# Designing a minibinder against NusB

The target is the transcription antitermination protein NusB from Rhodospirillaceae.

Target sequence: MPISGSYKTKVPRVINDEEILDEAEKSAINSSRTAARLKAVQAIYQIAMTGEPSDLVVEEFVQYRLPIIDKSYTLGFPDIDLFRDLALGTAREMEELDALITNVLVDRWSSDRLESTLHAILRVGSYELQHHSLTPSAVVISEYLEITHAFYDGKAVGLVNGVLDAVSPKNS

Starting binder sequence: RRLTEEEYEEYREFQEESAEEFEEMLREEVEEIREEGGGEDGEEVEERVAKAVIIRYDLFEFMNFLAFVAAR

Predicted complex (target, then binder):
């Protein structure tokens, strides 16, 4: 009984609905990154709202807030390395990121008028665009627009799109 | 205010109380996404499903956390 083929994927090929499972595994990897971005936004929200040291907040998240409570779907686990980088990096550079965001916001907006969750989205998104050049800027922006859409209406999505596009260093 | 380990255990129990209702709402949203997709581009539809699921679980956890903290 020949079982041939490369096992570059972690799952042996079992033909039938297993092709759908392979797509679900690719989607789970992308979902782990989306989850990491969502949690980084929440961590930055908490750091900004409480003033707690960022390393303590990040470890609280890793211990208690990242584990997935998923009874119906196999979602995987948030990408811990991405989460740590986004949350700690954004916190470290928060003043510089706020300056970038304020420079892009036109005359009728200031950073202190931003709703706290929207502000956190802009901070983390700006950090990722400034520091993660291997991920295409369009992909990064799209991720934060989807996150924004979950919390807000289209005006906020348009604002986030405009700010993050302006902050992107390579597509000036 | 940081929660203690015991308070996080209480939080998980609090979250469980609304989990059934959330799961039902999520199932309905997933069905809507799949119906809109029409089944012609299954890979794209399933990617949209996966993202919707992740986002909704995260929002559910976030909102429950905020509610739990506020109730203390």
């Amino acid at each position: 009984m020949p079982i041939s083929g490369s096992y570059k994927t972690k799952v042996p090929r079992v033909i039938n609905d297993e092709e759908i499972l392979d797509e679900a595994e690719k989607s789970a990897i992308n979902s782990s990154r989306t989850a990491a971005r969502l949690k980084a936004v929440q961590a930055i929200y908490q750091i900004a709202m409480t003033g707690e040291p960022s390393d303590l907040v990040v470890e609280e998240f890793v211990q208690y807030r990242l584990p997935i409570i998923d009874k119906s779907y196999t979602l995987g686990f948030p990408d811990i390395d991405l989460f740590r980088d986004l949350a700690l990096g954004t916190a470290r550079e928060m003043e510089e990121l706020d300056a970038l965001i304020t420079n892009v916001l036109v005359d009728r907006w200031s950073s202190d008028r931003l709703e706290s969750t929207l502000h956190a989205i802009l901070r983390v998104g700006s950090y990722e665009l400034q520091h993660h050049s291997l991920t295409p800027s369009a992909v990064v922006i799209s991720e934060y627009l989807e996150i924004t859409h979950a919390f807000y209406d289209g005006k906020a999505v348009g604002l986030v799109n405009g700010v993050l596009d302006a902050v992107s260093p390579k597509n000036s | 205010r940081r929660l203690t380990e015991e308070e996080y255990e209480e939080y998980r129990e609090f979250q469980e109380e609304s989990a059934e209702e959330f799961e039902e709402m999520l199932r309905e949203e997933v069905e809507e996404i799949r119906e809109e997709g029409g089944g012609e581009d299954g890979e794209e539809v399933e990617e949209r499903v996966a993202k919707a699921v992740i986002i909704r679980y995260d929002l559910f956890e976030f909102m429950n956390f905020l509610a739990f903290v506020a109730a203390r």

All structures here are modelled, and every effect on binding comes from a calculation on the interface, not from an experiment.

## Two positions on binder helix 2

Round 1 tries I55->L, which is predicted to be strongly deleterious. In the starting design, our first reference, the binder's I55 rests against target E146. With leucine, no reliable bound arrangement emerges, so there are no new contacts to inspect. The two residues are isomers that branch at different carbons, which suggests that shape matters here beyond hydrophobicity. I55 stays.

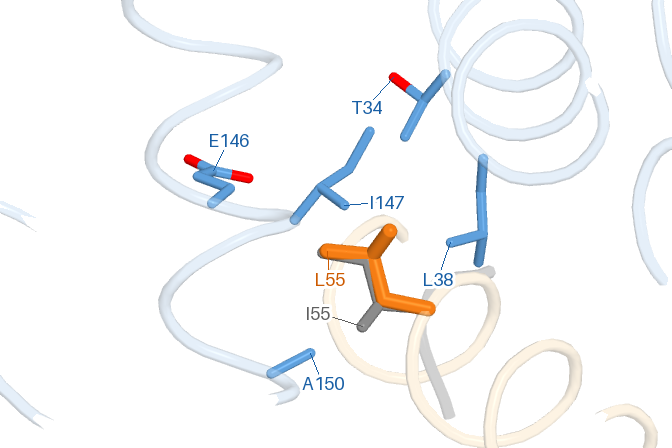
I55->L near target T34, L38, E146, I147 and A150, with the old side chain in gray, the new one in orange and target residues in blue. Each close-up shows one of several predicted models, with close polar atoms joined by dashes; the description keeps to bonds found in a majority of the models.

Round 2 makes F65->Y, and the calculation favors it. The binder's ring lies against target R65 both before and after, but tyrosine's hydroxyl adds a hydrogen bond to target Q46. Elsewhere, binder L66 meets target Y45, and the backbone of binder R2 bonds to target E52. The likely advantage is a polar contact gained without giving up the ring's packing. This design becomes the reference.

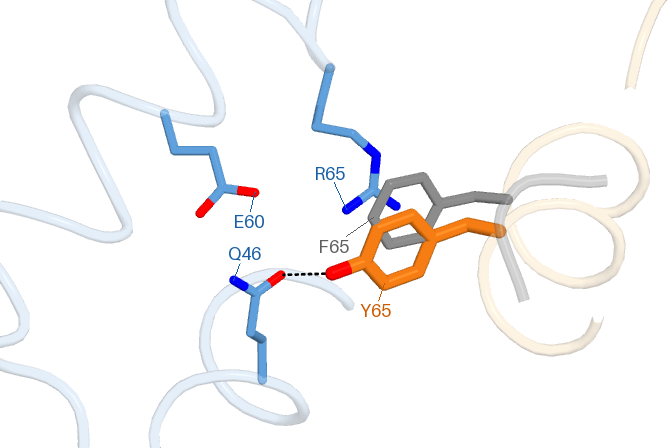
F65->Y beside target Q46, E60 and R65.

## The binder's N-terminal loop and helix 1

In round 3, R2->N + E16->H is expected to hurt badly. Binder R2 lies against target E52 and E60 and forms a salt bridge with E60, whereas binder E16 has no consistent partner. The variant cannot be placed on the target with confidence. Losing arginine's charge and reach is a plausible cause, but the two replacements are not tested separately. Neither is kept.

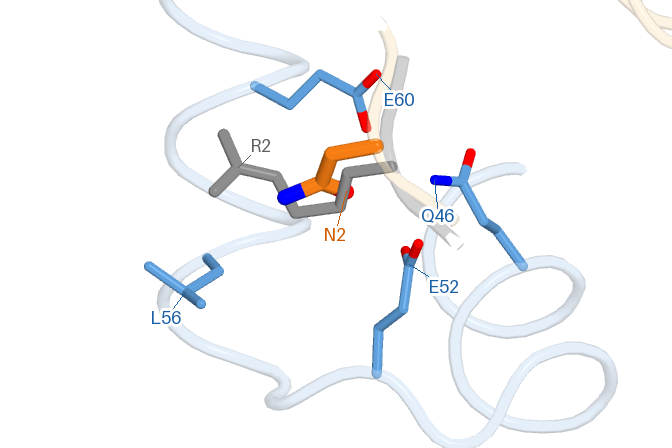
R2->N near target Q46, E52, L56 and E60.

Round 4 brings L26->I, which is heavily disfavored by the calculation. Binder L26 leans on Y73 in a target loop, and the isoleucine variant gives no dependable model of the complex. That lone contact does not explain so large an effect. The reference is unchanged.

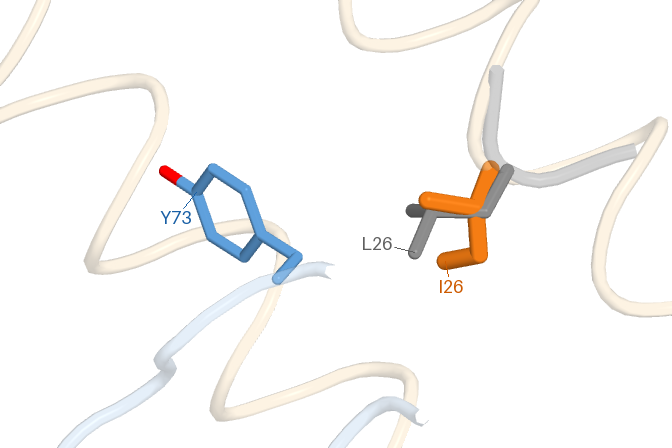
L26->I next to target Y73.

## Helix 2 along target K39, F151 and the P67 loop

Round 5 tests E61->D, a replacement predicted to be deleterious. The binder's glutamate forms salt bridges with target K39 and R65, and aspartate keeps both. Nearby, binder Y57 shifts from target I68 to Y73. Perhaps the shorter side chain reaches its partners only by adjusting the fit around it; keeping the same salt bridges does not guarantee the same outcome. E61 is retained.

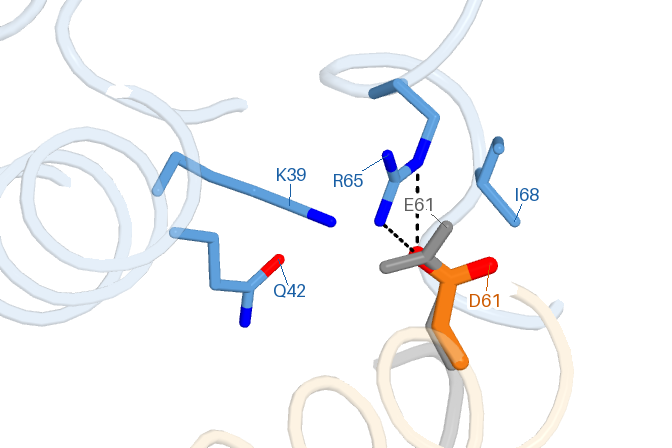
E61->D among target K39, Q42, R65 and I68.

The replacement in round 6, M63->Y, is expected to help. The binder's methionine has no regular contact with the target, while tyrosine reaches target F151, already a partner of binder L59 and F62. Extending this hydrophobic cluster with another ring probably outweighs the two contacts lost, binder R2 against target E52 and binder Y57 against target I68. Y63 joins the reference.

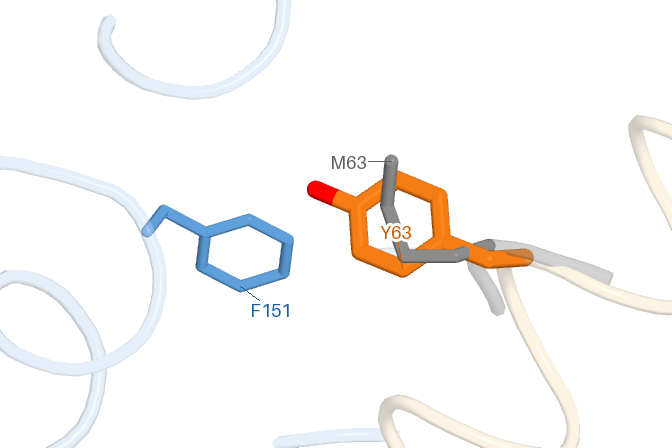
M63->Y beside target F151.

For round 7 the replacement is E61->Y, and the prediction is that it is severely deleterious. Tyrosine cannot reproduce glutamate's salt bridges to target K39 and R65, and the binder's position becomes uncertain. A bulky, largely nonpolar ring may be a poor match for this polar site. The replacement is dropped.

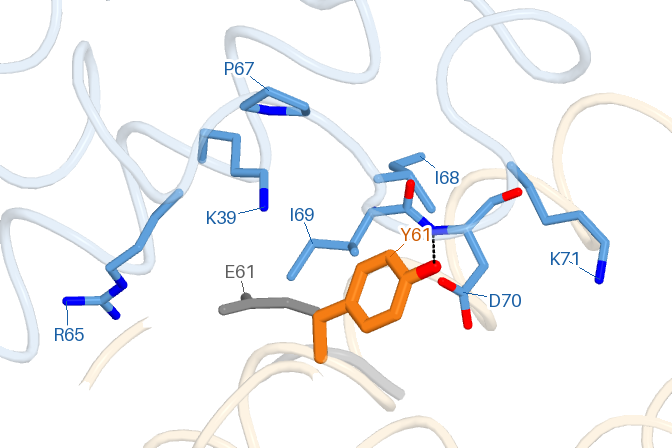
E61->Y near target K39, R65 and the loop from P67 to K71.

Round 8 combines Y8->M + Y57->W, a pair the calculation strongly disfavors. In the reference, binder Y8 hydrogen-bonds to target E60 and nestles against E60, Y64 and R65, while binder Y57 touches target I69. The variant yields no convincing complex. Methionine lacks Y8's ring and hydroxyl, and tryptophan may crowd the loop, so either or both could be responsible. Both tyrosines stay.

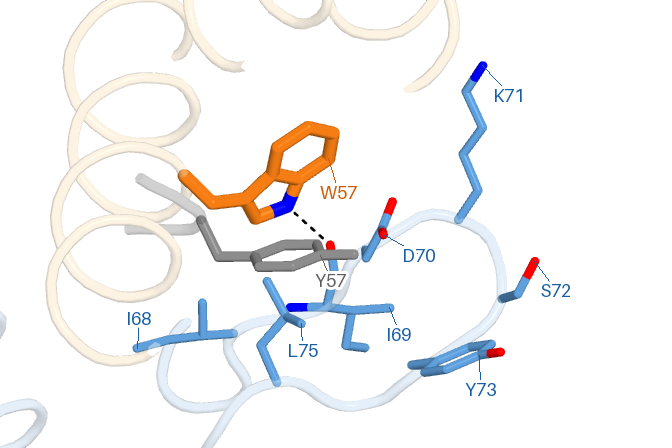
Y57->W alongside the target loop, including I68, I69, D70, Y73 and L75.

Round 9 introduces D58->G, which is predicted to be beneficial. The binder's aspartate sits against target L38 and K39, with a salt bridge to K39 and a hydrogen bond to Q42. Glycine keeps only a bond to Q42, made through its backbone.

The neighbors rearrange as well: binder L59 takes over from I55 against target L38, binder Y57 moves from target I69 to I68, and binder V30 meets target Y73. Glycine usually destabilizes a helix, but removing this side chain may let the surfaces settle together well enough to repay even a lost salt bridge. G58 is carried forward.

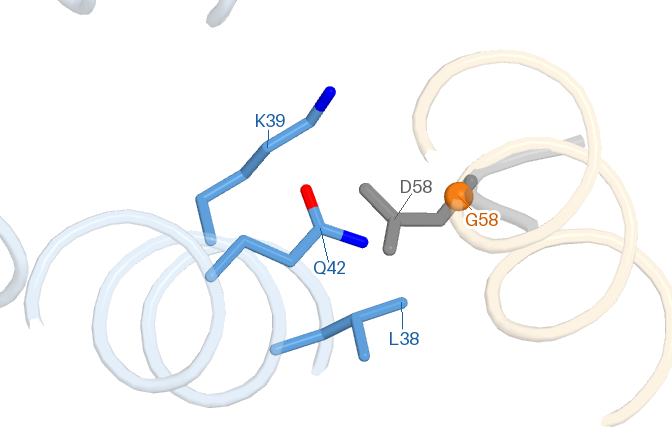
D58->G facing target L38, K39 and Q42.

With Y57->S, round 10 is predicted to be neutral. Binder Y57 now lies against target I68, D70 and L75 and hydrogen-bonds to D70. Serine only grazes the loop, although binder Q15 picks up target I69. That may compensate, or the ring may contribute less than its contacts suggest. The reference keeps Y57.

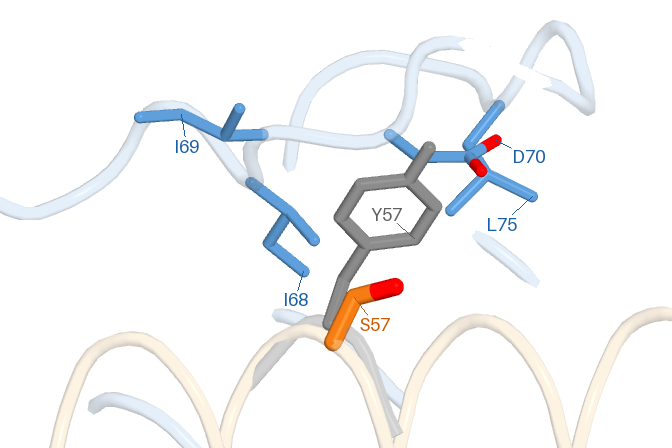
Y57->S near target I68, I69, D70 and L75.

## Binder positions 26 and 46

Round 11 tries L26->V, and the calculation has no real preference. Like leucine, the binder's valine rests on target Y73. Valine branches at the beta carbon just as isoleucine does, so branching alone cannot account for round 4. The reference has also changed since then, which limits the comparison. L26 remains.

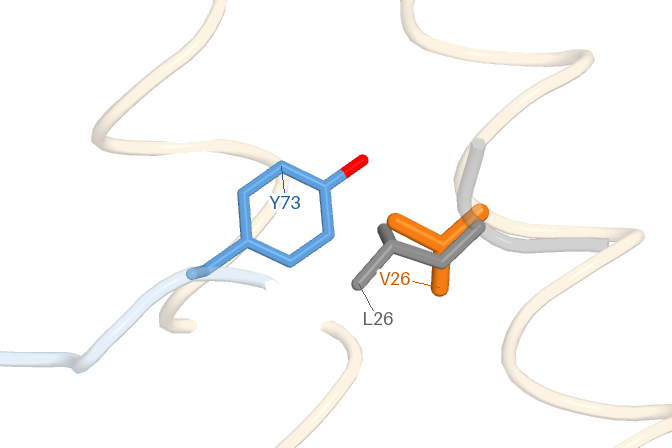
L26->V next to target Y73.

In round 12, E46->T is expected neither to help nor to hurt. Neither side chain makes a lasting contact with the target, which presumably explains why removing the charge matters so little. The binder keeps E46.

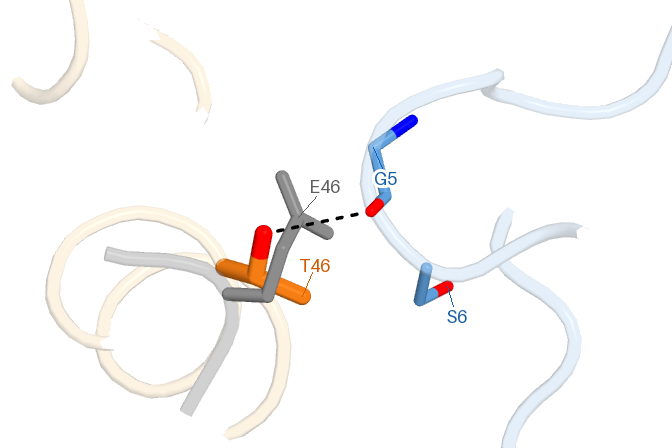
E46->T in the vicinity of target G5 and S6.

## The target helix from S31 to K39

Round 13 pairs I54->V + E61->Q, and the combination is favored by the calculation. Binder V54 keeps isoleucine's contacts with target S31, T34 and A35 and adds L75. Binder Q61 trades the salt bridges to target K39 and R65 for hydrogen bonds to K39 and the backbone of target P67.

Valine may sit more comfortably against these small residues. Glutamine has glutamate's length, and its amide can also donate a hydrogen bond to a backbone carbonyl. Neither replacement is tested alone, so the credit belongs to the pair, and both enter the reference.

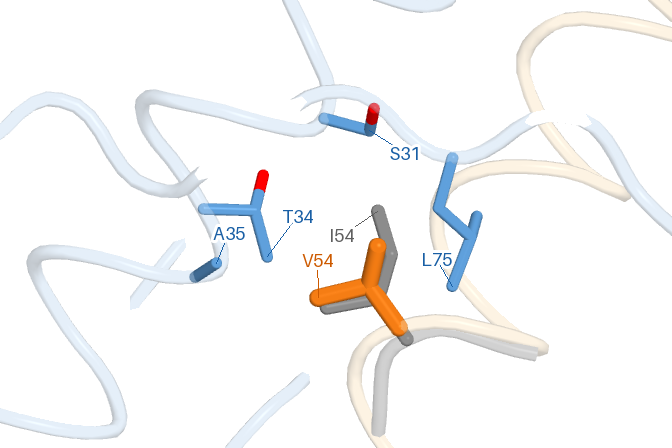
I54->V against target S31, T34, A35 and L75.

## Polar partners around the interface

Round 14 makes E5->D, with essentially no predicted effect. The binder's glutamate lies against target Y64, whereas aspartate hydrogen-bonds to it. The two interactions appear to be of similar value, and E5 is left in place.

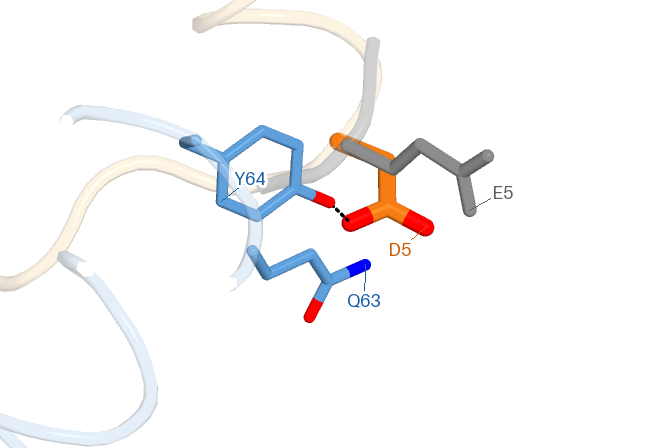
E5->D near target Q63 and Y64.

E47->R, in round 15, is predicted to be neutral. Binder E47 hydrogen-bonds to target N30, and arginine simply rests against it. This partner is uncharged, which may be why reversing the binder's charge is tolerated. The reference does not change.

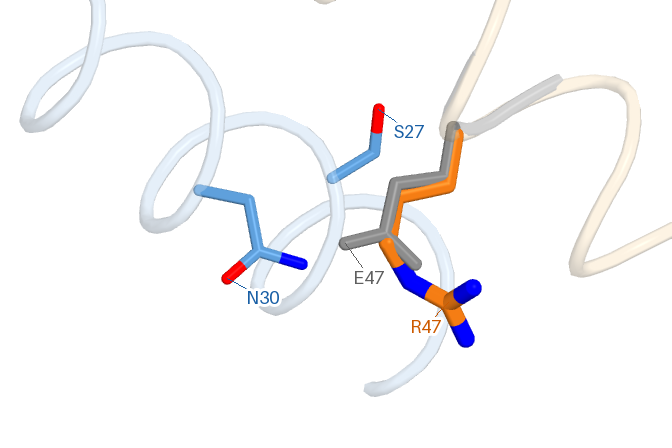
E47->R beside target S27 and N30.

Round 16 tests V53->R, which the calculation neither favors nor disfavors. Binder V53 sits against target Y73 and L75; arginine instead forms a salt bridge with target D70 and a hydrogen bond to T74. Binder L26 and V30 lose Y73, and V54 loses L75, though Y57 gains it. The polar gains seem to be offset by lost hydrophobic packing, and V53 stays.

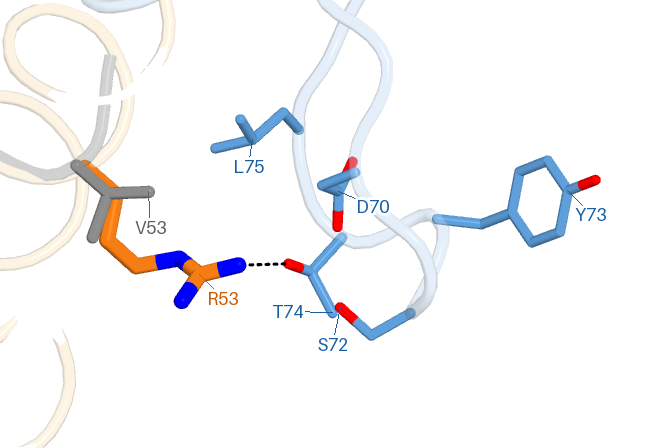
V53->R by the target loop, including D70, Y73, T74 and L75.

In round 17, Q61->L is expected to hurt considerably. Leucine cannot make the binder glutamine's hydrogen bonds to target K39 and the P67 backbone, and it only brushes K39. Together with the aspartate and tyrosine results, this suggests that the site suits a flexible polar side chain of glutamine's length. Q61 is retained.

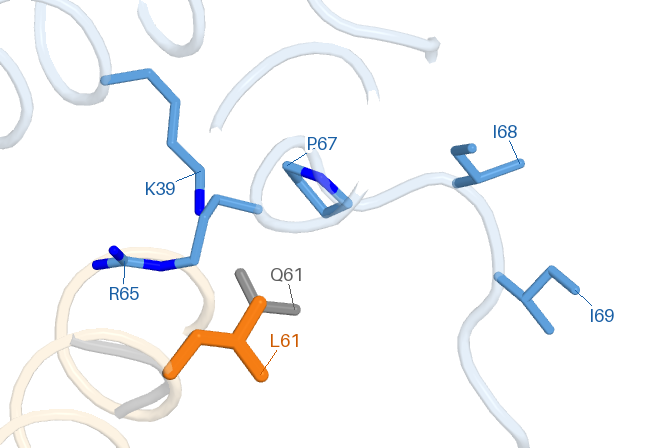
Q61->L near target K39, R65, P67, I68 and I69.

## The whole interface

The best design is the reference from round 13, carrying I54->V + D58->G + E61->Q + M63->Y + F65->Y. It is strongly favored over the starting design by the calculation, and its interface is modelled with confidence.

Final binder sequence: RRLTEEEYEEYREFQEESAEEFEEMLREEVEEIREEGGGEDGEEVEERVAKAVVIRYGLFQFYNYLAFVAAR

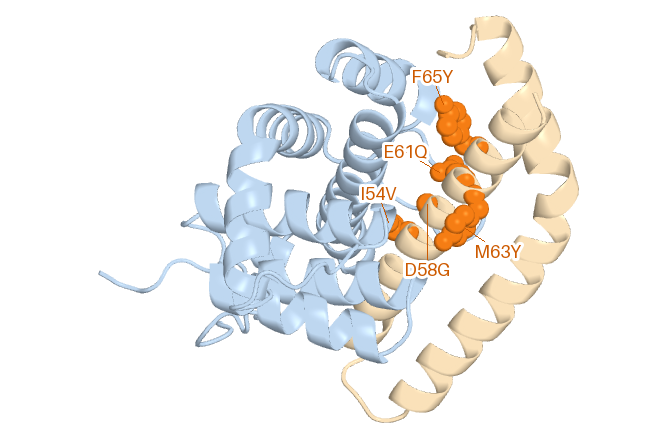
The final complex, with the target in pale blue, the binder in pale orange and side chains that differ from the start as orange spheres.

The predictions favor an interface carried mainly by binder helix 2. Its hydrophobic face places V54 against target S31, T34 and A35, I55 against T34 and E146, and L59, F62 and Y63 around F151. They favor isoleucine over leucine at binder position 55, an aromatic ring at 63, glycine over aspartate at 58, and a tyrosine at 65 that can both lie on target R65 and bond to Q46. At 61 they favor a long polar side chain for target K39, with glutamine preferred in combination with V54.

Binder Y8 against target E60, Y64 and R65, K51 paired with target E143, and L26 and V30 against target Y73 also support the modelled interface, though their separate contributions are unsettled. Binder positions 5, 46, 47, 53 and 57 each tolerate the one replacement tried there alone.

The calculation argues against leucine at 55, isoleucine at 26, and a shortened, aromatic or hydrophobic side chain at 61, as well as the pairs R2->N + E16->H and Y8->M + Y57->W. On this surface, the predictions seem to reward side-chain shape and well-placed hydrogen bonds more consistently than salt bridges.